Researcher: The target is the transcriptional antiterminator Rof from a Gammaproteobacteria bacterium.

Target sequence: MTDYVPIDCDQHSVLELLAMRRVPVTLEGVDEQGEACRLQGVVCDVVTRDGGEYLVLACADRRISTRLDRISVLLGGHDDVLWRQKNGNHD

Starting minibinder: KSDLQMLIERQVSKIENGEPISPSRIAESIHLLAAMAIQPSPTKGEMSAMKRLIKALKKVSGMSEDELIAQIEKRIAEKRAAEEAAQ

Structure prediction before any mutation:
């Protein structure tokens, strides 16, 4: 059992499309320790495991999974915002 | 092939490949089925994809077809109500 709360379905669909189209992104969010993280790679998949959902990025020669609720924003080329977390507070 | 058909087929593939089925995967699947049901004049491929997803969901979720249809209709009603409020 995990503390993962599913994200909004419209936002989930956007992530699935990015994966199907193998879109290069810059991911900003937090890691498991709560520290700010930034990753640059190609969106490869959205997977369900261990009671959570993860965005899989291909970064150089390795794949890095980030749980969807920990992602704040996905940026495309020229820093275009492709996806932004809806579950944030009014902060 | 439309984005919606591709998204539905992706859900079917995930279920058929044995990915663990979470409540969020079920909710996403119902969201897609509702979006497809609102479309005018779906193609034969789109109808086939919808039927495959419904069958796959019944098999892995334990929901009856009547329960699935009820949830799809509820989501359709919510989408239509939101559209009316935006006018």

Modeller: All structures and outcomes here are computed predictions, untested by experiment.

Researcher: What does K to P at position 14 of the binder do?

Modeller: It is predicted to impair binding severely. K14, in helix 1, forms a salt bridge with target D45 and a hydrogen bond to the backbone of target V46. Proline offers neither and probably distorts the helix, and no reliable pose emerges. The starting design remains the template.

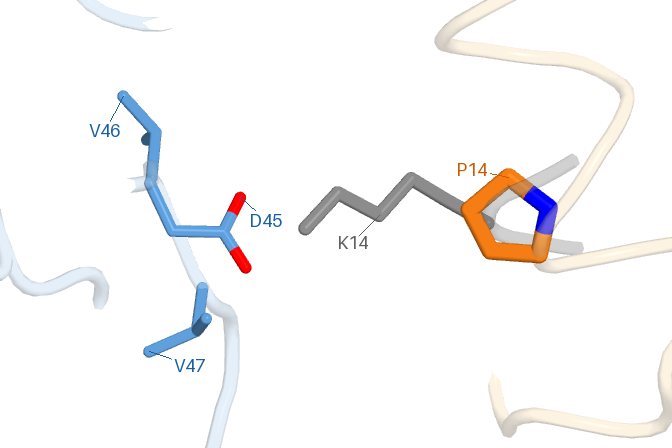
K to P at position 14, overlaid on the earlier pose near target D45 and V46, with the old side chain gray, the new orange and target residues blue. Dashes in these pictures mark polar contacts in a single prediction; some don't hold up in repeat predictions, and the text doesn't count them.

Researcher: And K to H at position 14 with E to N at position 28?

Modeller: Predicted binding is about the same, so the template stays. H14 hydrogen-bonds to both of the lysine's partners. In helix 2, N28 keeps the glutamate's hydrogen bond to target S13 but no longer rests against target H12.

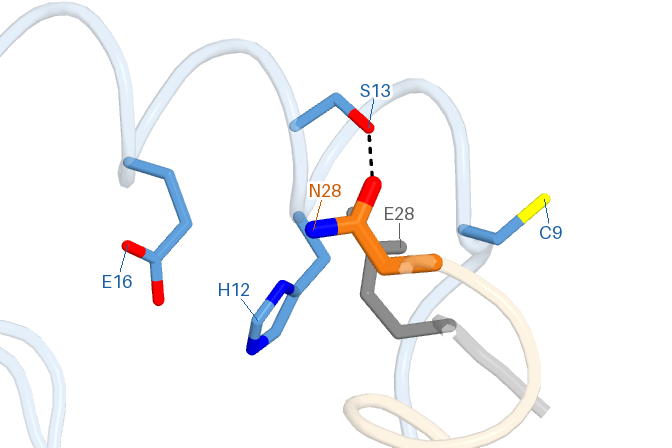
E to N at position 28, beside target H12 and S13.

Researcher: What about E to L at position 19 with E to Y at position 28?

Modeller: The modelled interaction gets much stronger, and this becomes the template. L19, in a loop, gives up contacts with target V47 and T48. Y28 keeps the S13 hydrogen bond and spreads its ring across target C9, H12, S13 and E16. That broader packing is the likely benefit, though neither mutation is tested alone.

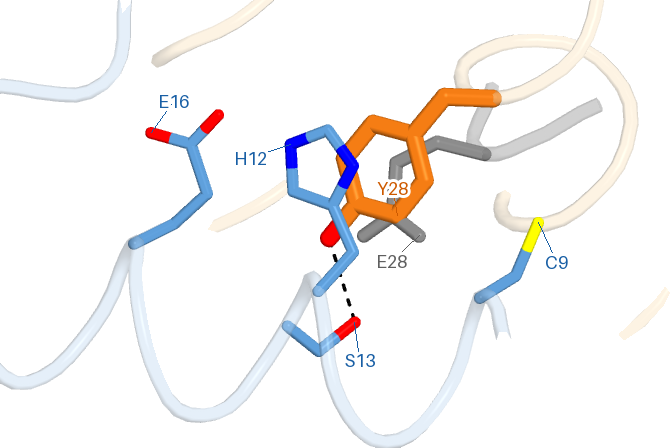
E to Y at position 28, with target C9, H12, S13 and E16.

Researcher: How does R to Q at position 25 fare?

Modeller: It is expected to enhance affinity and is carried forward. R25, in helix 2, pairs with target E16 and hydrogen-bonds to T48 and the V46 backbone. Q25 instead bonds to target T48 and E53, while binder P20 settles against T48. These gains may outweigh the lost salt bridge.

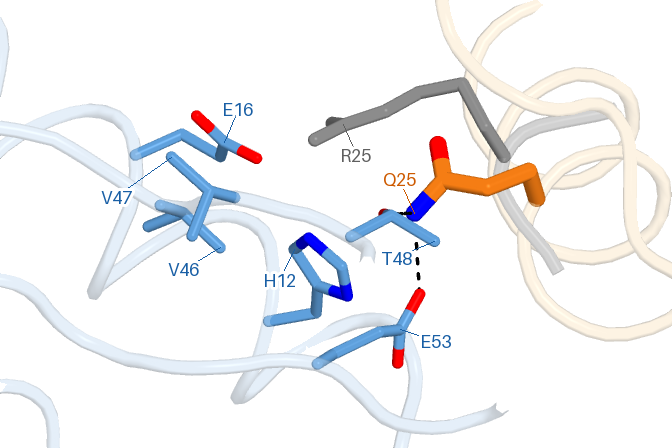
R to Q at position 25, with target E16, V46, T48 and E53.

Researcher: And L to V at position 7?

Modeller: That variant is predicted to bind more weakly. From helix 1, leucine reaches target S13, E16, L17 and M20. Valine touches only L17, so it seems too short for this patch.

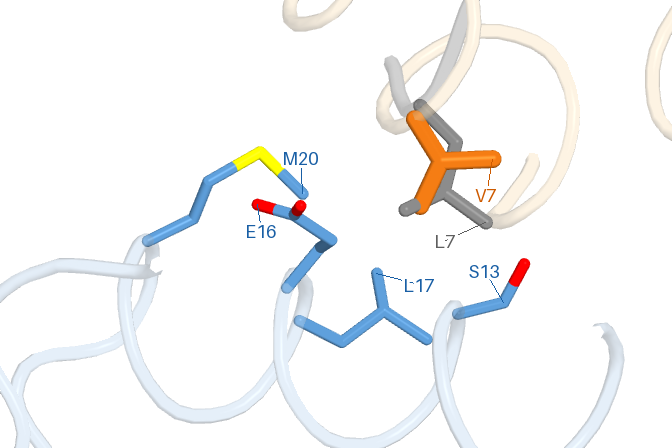
L to V at position 7, facing target S13, E16, L17 and M20.

Researcher: What of K to Y at position 14, R to W at position 75 and K to M at position 79?

Modeller: Together they are expected to reduce affinity sharply. The complex cannot be placed with confidence. R75 and K79, in helix 4, only graze target C9 and D10, whereas K14 pairs with target E16 and D45. That makes position 14 the main suspect, without proving it.

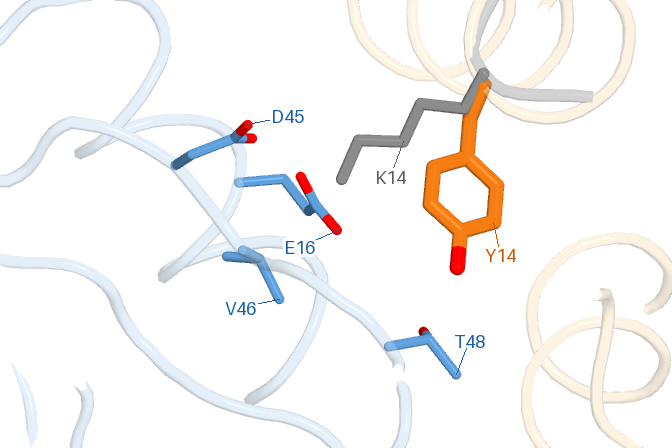
K to Y at position 14, overlaid on the earlier pose near target E16 and D45.

Researcher: What happens with R to K at position 10?

Modeller: The modelled interaction gets weaker. In helix 1, both side chains lie against target E16 and M20 and form salt bridges with E16 and D45. Binder P20 slips off target T48, but the contacts explain little. Arginine's broader charged group may bridge two acids better.

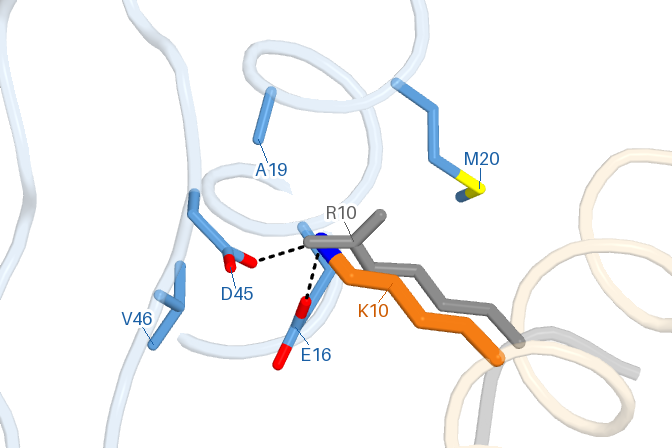
R to K at position 10, with target E16, M20 and D45.

Researcher: And Y to Q at position 28 with K to H at position 79?

Modeller: The pair is predicted to impair binding. Q28 hydrogen-bonds to target S13 and the C9 backbone but loses the ring's packing on S13 and E16, while H79 loses a marginal contact with target D10. Polar bonds may be a poor substitute for the ring.

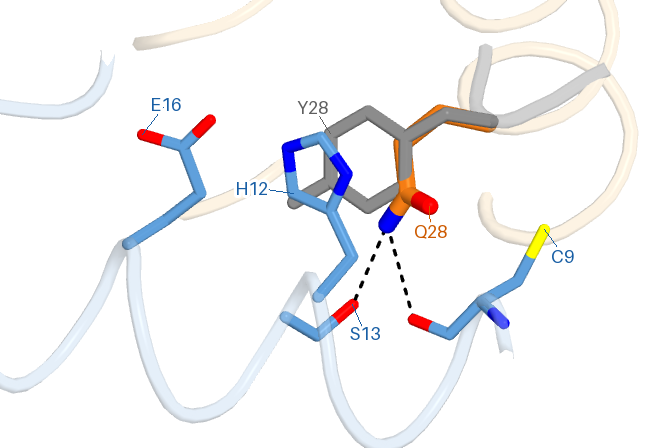
Y to Q at position 28, with target C9, H12, S13 and E16.

Researcher: What does H to D at position 31 do?

Modeller: It is expected to reduce affinity greatly. H31, in helix 2, lies against target C9 and D10 and hydrogen-bonds to D10. Aspartate would probably repel that acid, and the variant has no dependable pose.

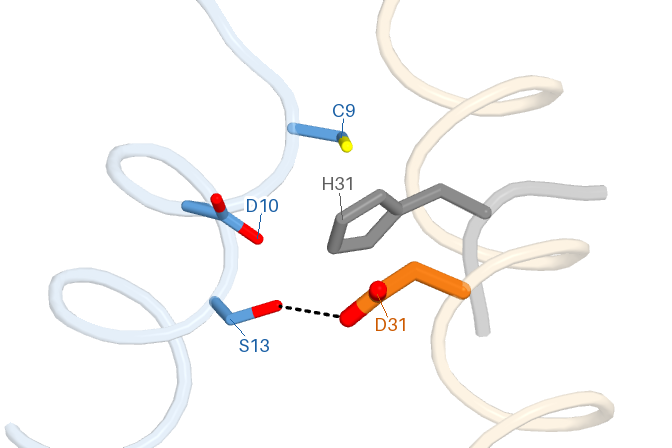
H to D at position 31, near target C9 and D10.

Researcher: And K to Q at position 79 alone?

Modeller: Expected affinity is essentially unchanged, and the template stays. The faint contact with target D10 disappears, apparently at little cost. This points to position 28 as the source of the earlier pair's decline, although that pair had histidine here.

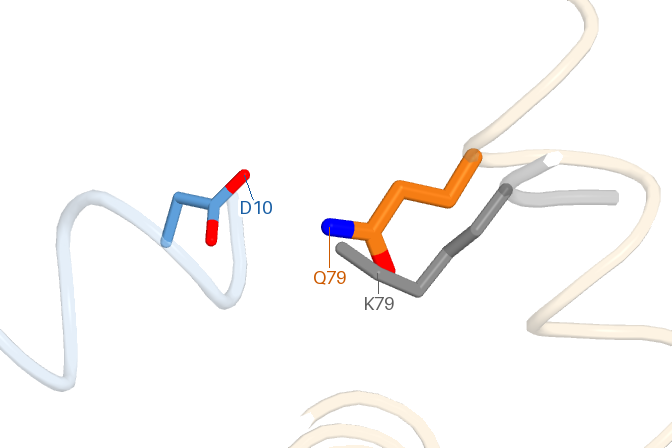
K to Q at position 79, near target D10.

Researcher: How about H to V at position 31?

Modeller: The variant is predicted to bind far more weakly. Valine still touches target C9 but cannot hydrogen-bond to D10. Since it carries no charge, the lost bond seems to matter even without repulsion.

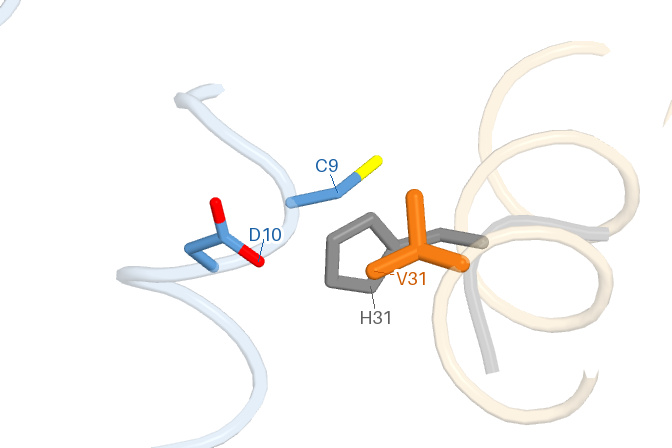
H to V at position 31, beside target C9 and D10.

Researcher: And S to N at position 24?

Modeller: The modelled interaction holds about level, so it is not adopted. Early in helix 2, either small polar residue touches target P6 and hydrogen-bonds to target E53.

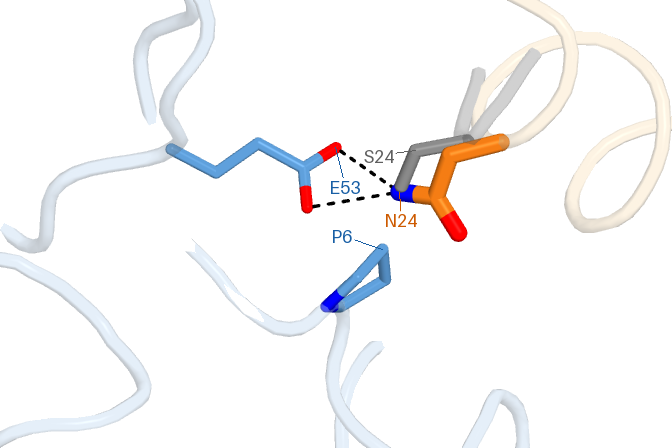
S to N at position 24, with target P6 and E53.

Researcher: What about R to Y at position 10?

Modeller: It is predicted to impair binding heavily. Tyrosine keeps the packing on target E16 and M20, but one hydrogen bond to D45 replaces two salt bridges, and binder M6 leaves M20. This acidic spot appears to need positive charge.

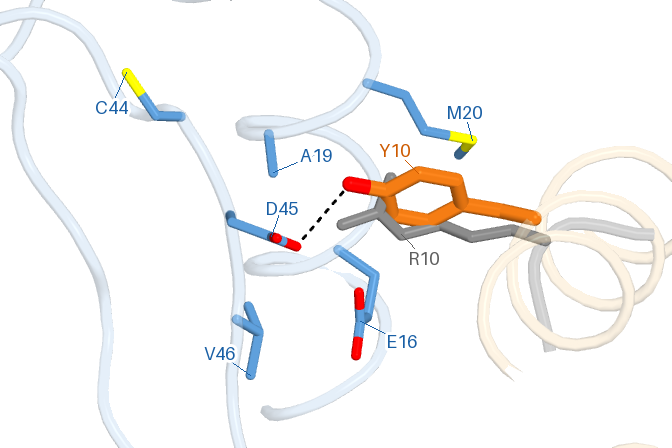
R to Y at position 10, with target E16, M20 and D45.

Researcher: What comes of L to E at position 19, S to I at position 24 and Q to R at position 25?

Modeller: They are predicted to improve binding and form the new template. I24 trades the hydrogen bond for packing across target Y4, P6, G51, G52 and E53. R25 regains target E16 and the V46 backbone, and binder S22 bonds to target T48, though E19 sits near the like-charged target D45. Two mutations restore starting residues, so isoleucine's wider coverage is a plausible cause, but it is not isolated.

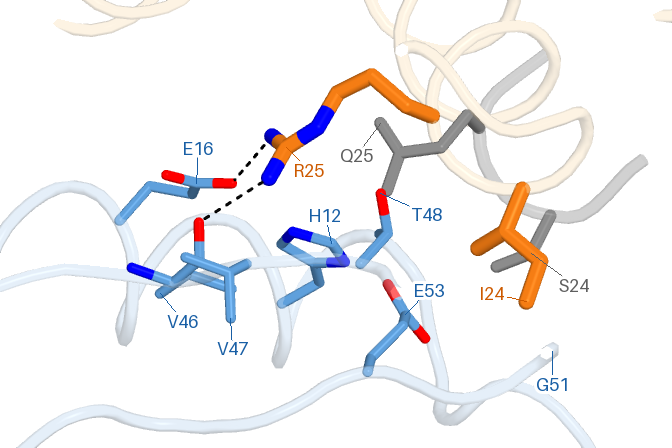
S to I at position 24 and Q to R at position 25, with target E16, V46, G51 and E53.

Researcher: And D to E at position 3, L to K at position 7 and R to Y at position 25?

Modeller: The modelled interaction gets much weaker. No trustworthy pose remains. D3, in helix 1, normally pairs with target R21, which glutamate might still manage. K7 would bring charge to the greasy target L17 and M20, and Y25 cannot form the E16 salt bridge. Any of them could contribute.

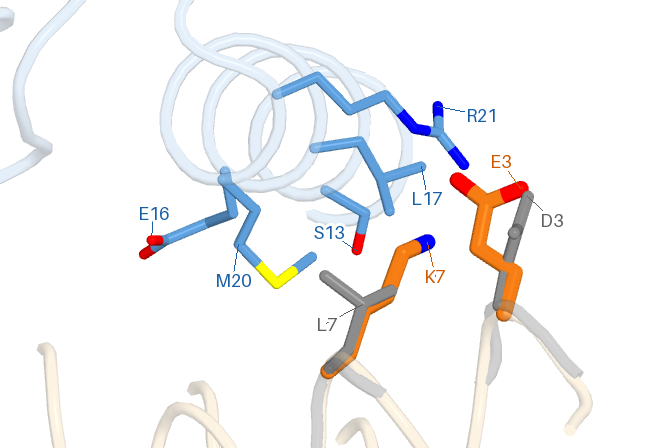
L to K at position 7 and D to E at position 3, overlaid on the earlier pose near target L17, M20 and R21.

Researcher: What about D to E at position 3, R to E at position 10 and Y to A at position 28?

Modeller: This variant is predicted to bind far more weakly. Its placement is uncertain, but E10 would face the acidic target E16 and D45, and A28 lacks the ring that covers target C9 to E16. The individual effects cannot be separated.

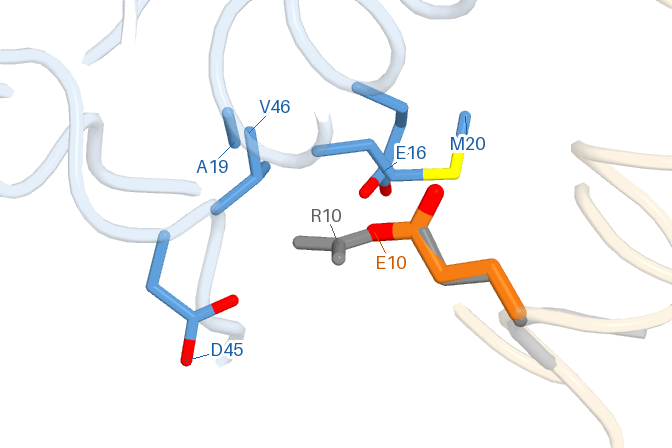
R to E at position 10, overlaid on the earlier pose near target E16 and D45.

Researcher: And R to K at position 10, E to D at position 16 and Y to K at position 28?

Modeller: They are expected to reduce affinity by a large margin. K10 keeps target D45 and M20 but loses target E16, as does binder R25. K28 hydrogen-bonds to target C9, H12 and S13 yet packs only against H12. Binder position 16 makes no lasting contact either way, so the other two mutations are likelier causes.

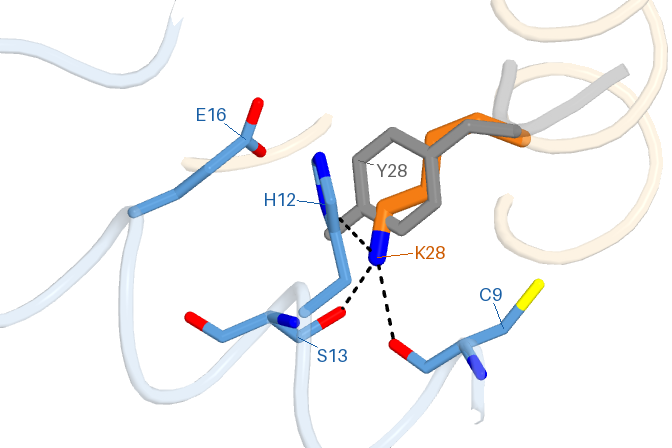
Y to K at position 28, with target C9, H12, S13 and E16.

Researcher: Which design comes out best overall?

Modeller: The template from trial 14, which has a confidently modelled interface and is predicted to bind much more tightly than the start. Its net mutations are S to I at position 24 and E to Y at position 28.

Final sequence: KSDLQMLIERQVSKIENGEPISPIRIAYSIHLLAAMAIQPSPTKGEMSAMKRLIKALKKVSGMSEDELIAQIEKRIAEKRAAEEAAQ

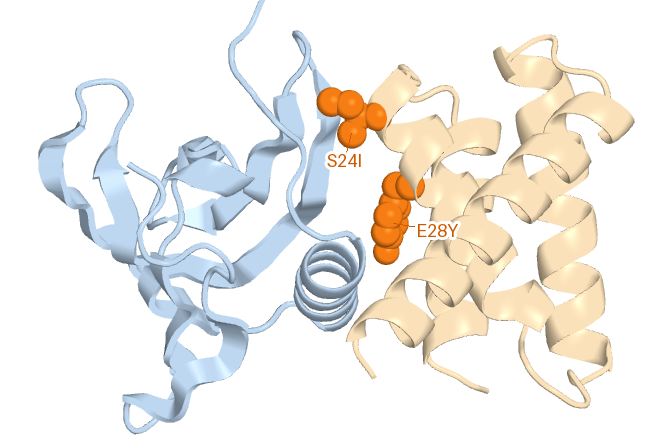
The final complex, target pale blue and binder pale orange, with side chains that differ from the start as orange spheres.

Researcher: What does this target want from a binder?

Modeller: The predictions favor positive charge facing target E16 and D45, from arginine at binder position 10 and lysine at 14, where histidine also appears tolerated. Position 25 can take arginine or glutamine, depending on its neighbours. They favor broad packing from L7 against target L17 and M20, I24 around target P6, and Y28 along the target helix, plus a hydrogen bond from H31 to target D10. The best design also keeps D3 paired with target R21, while position 79 seems to matter little.

They argue against proline at 14, a shorter side chain at 7, and losing the arginine at 10, the ring at 28 or the histidine at 31, especially to an acid facing the target's own acids.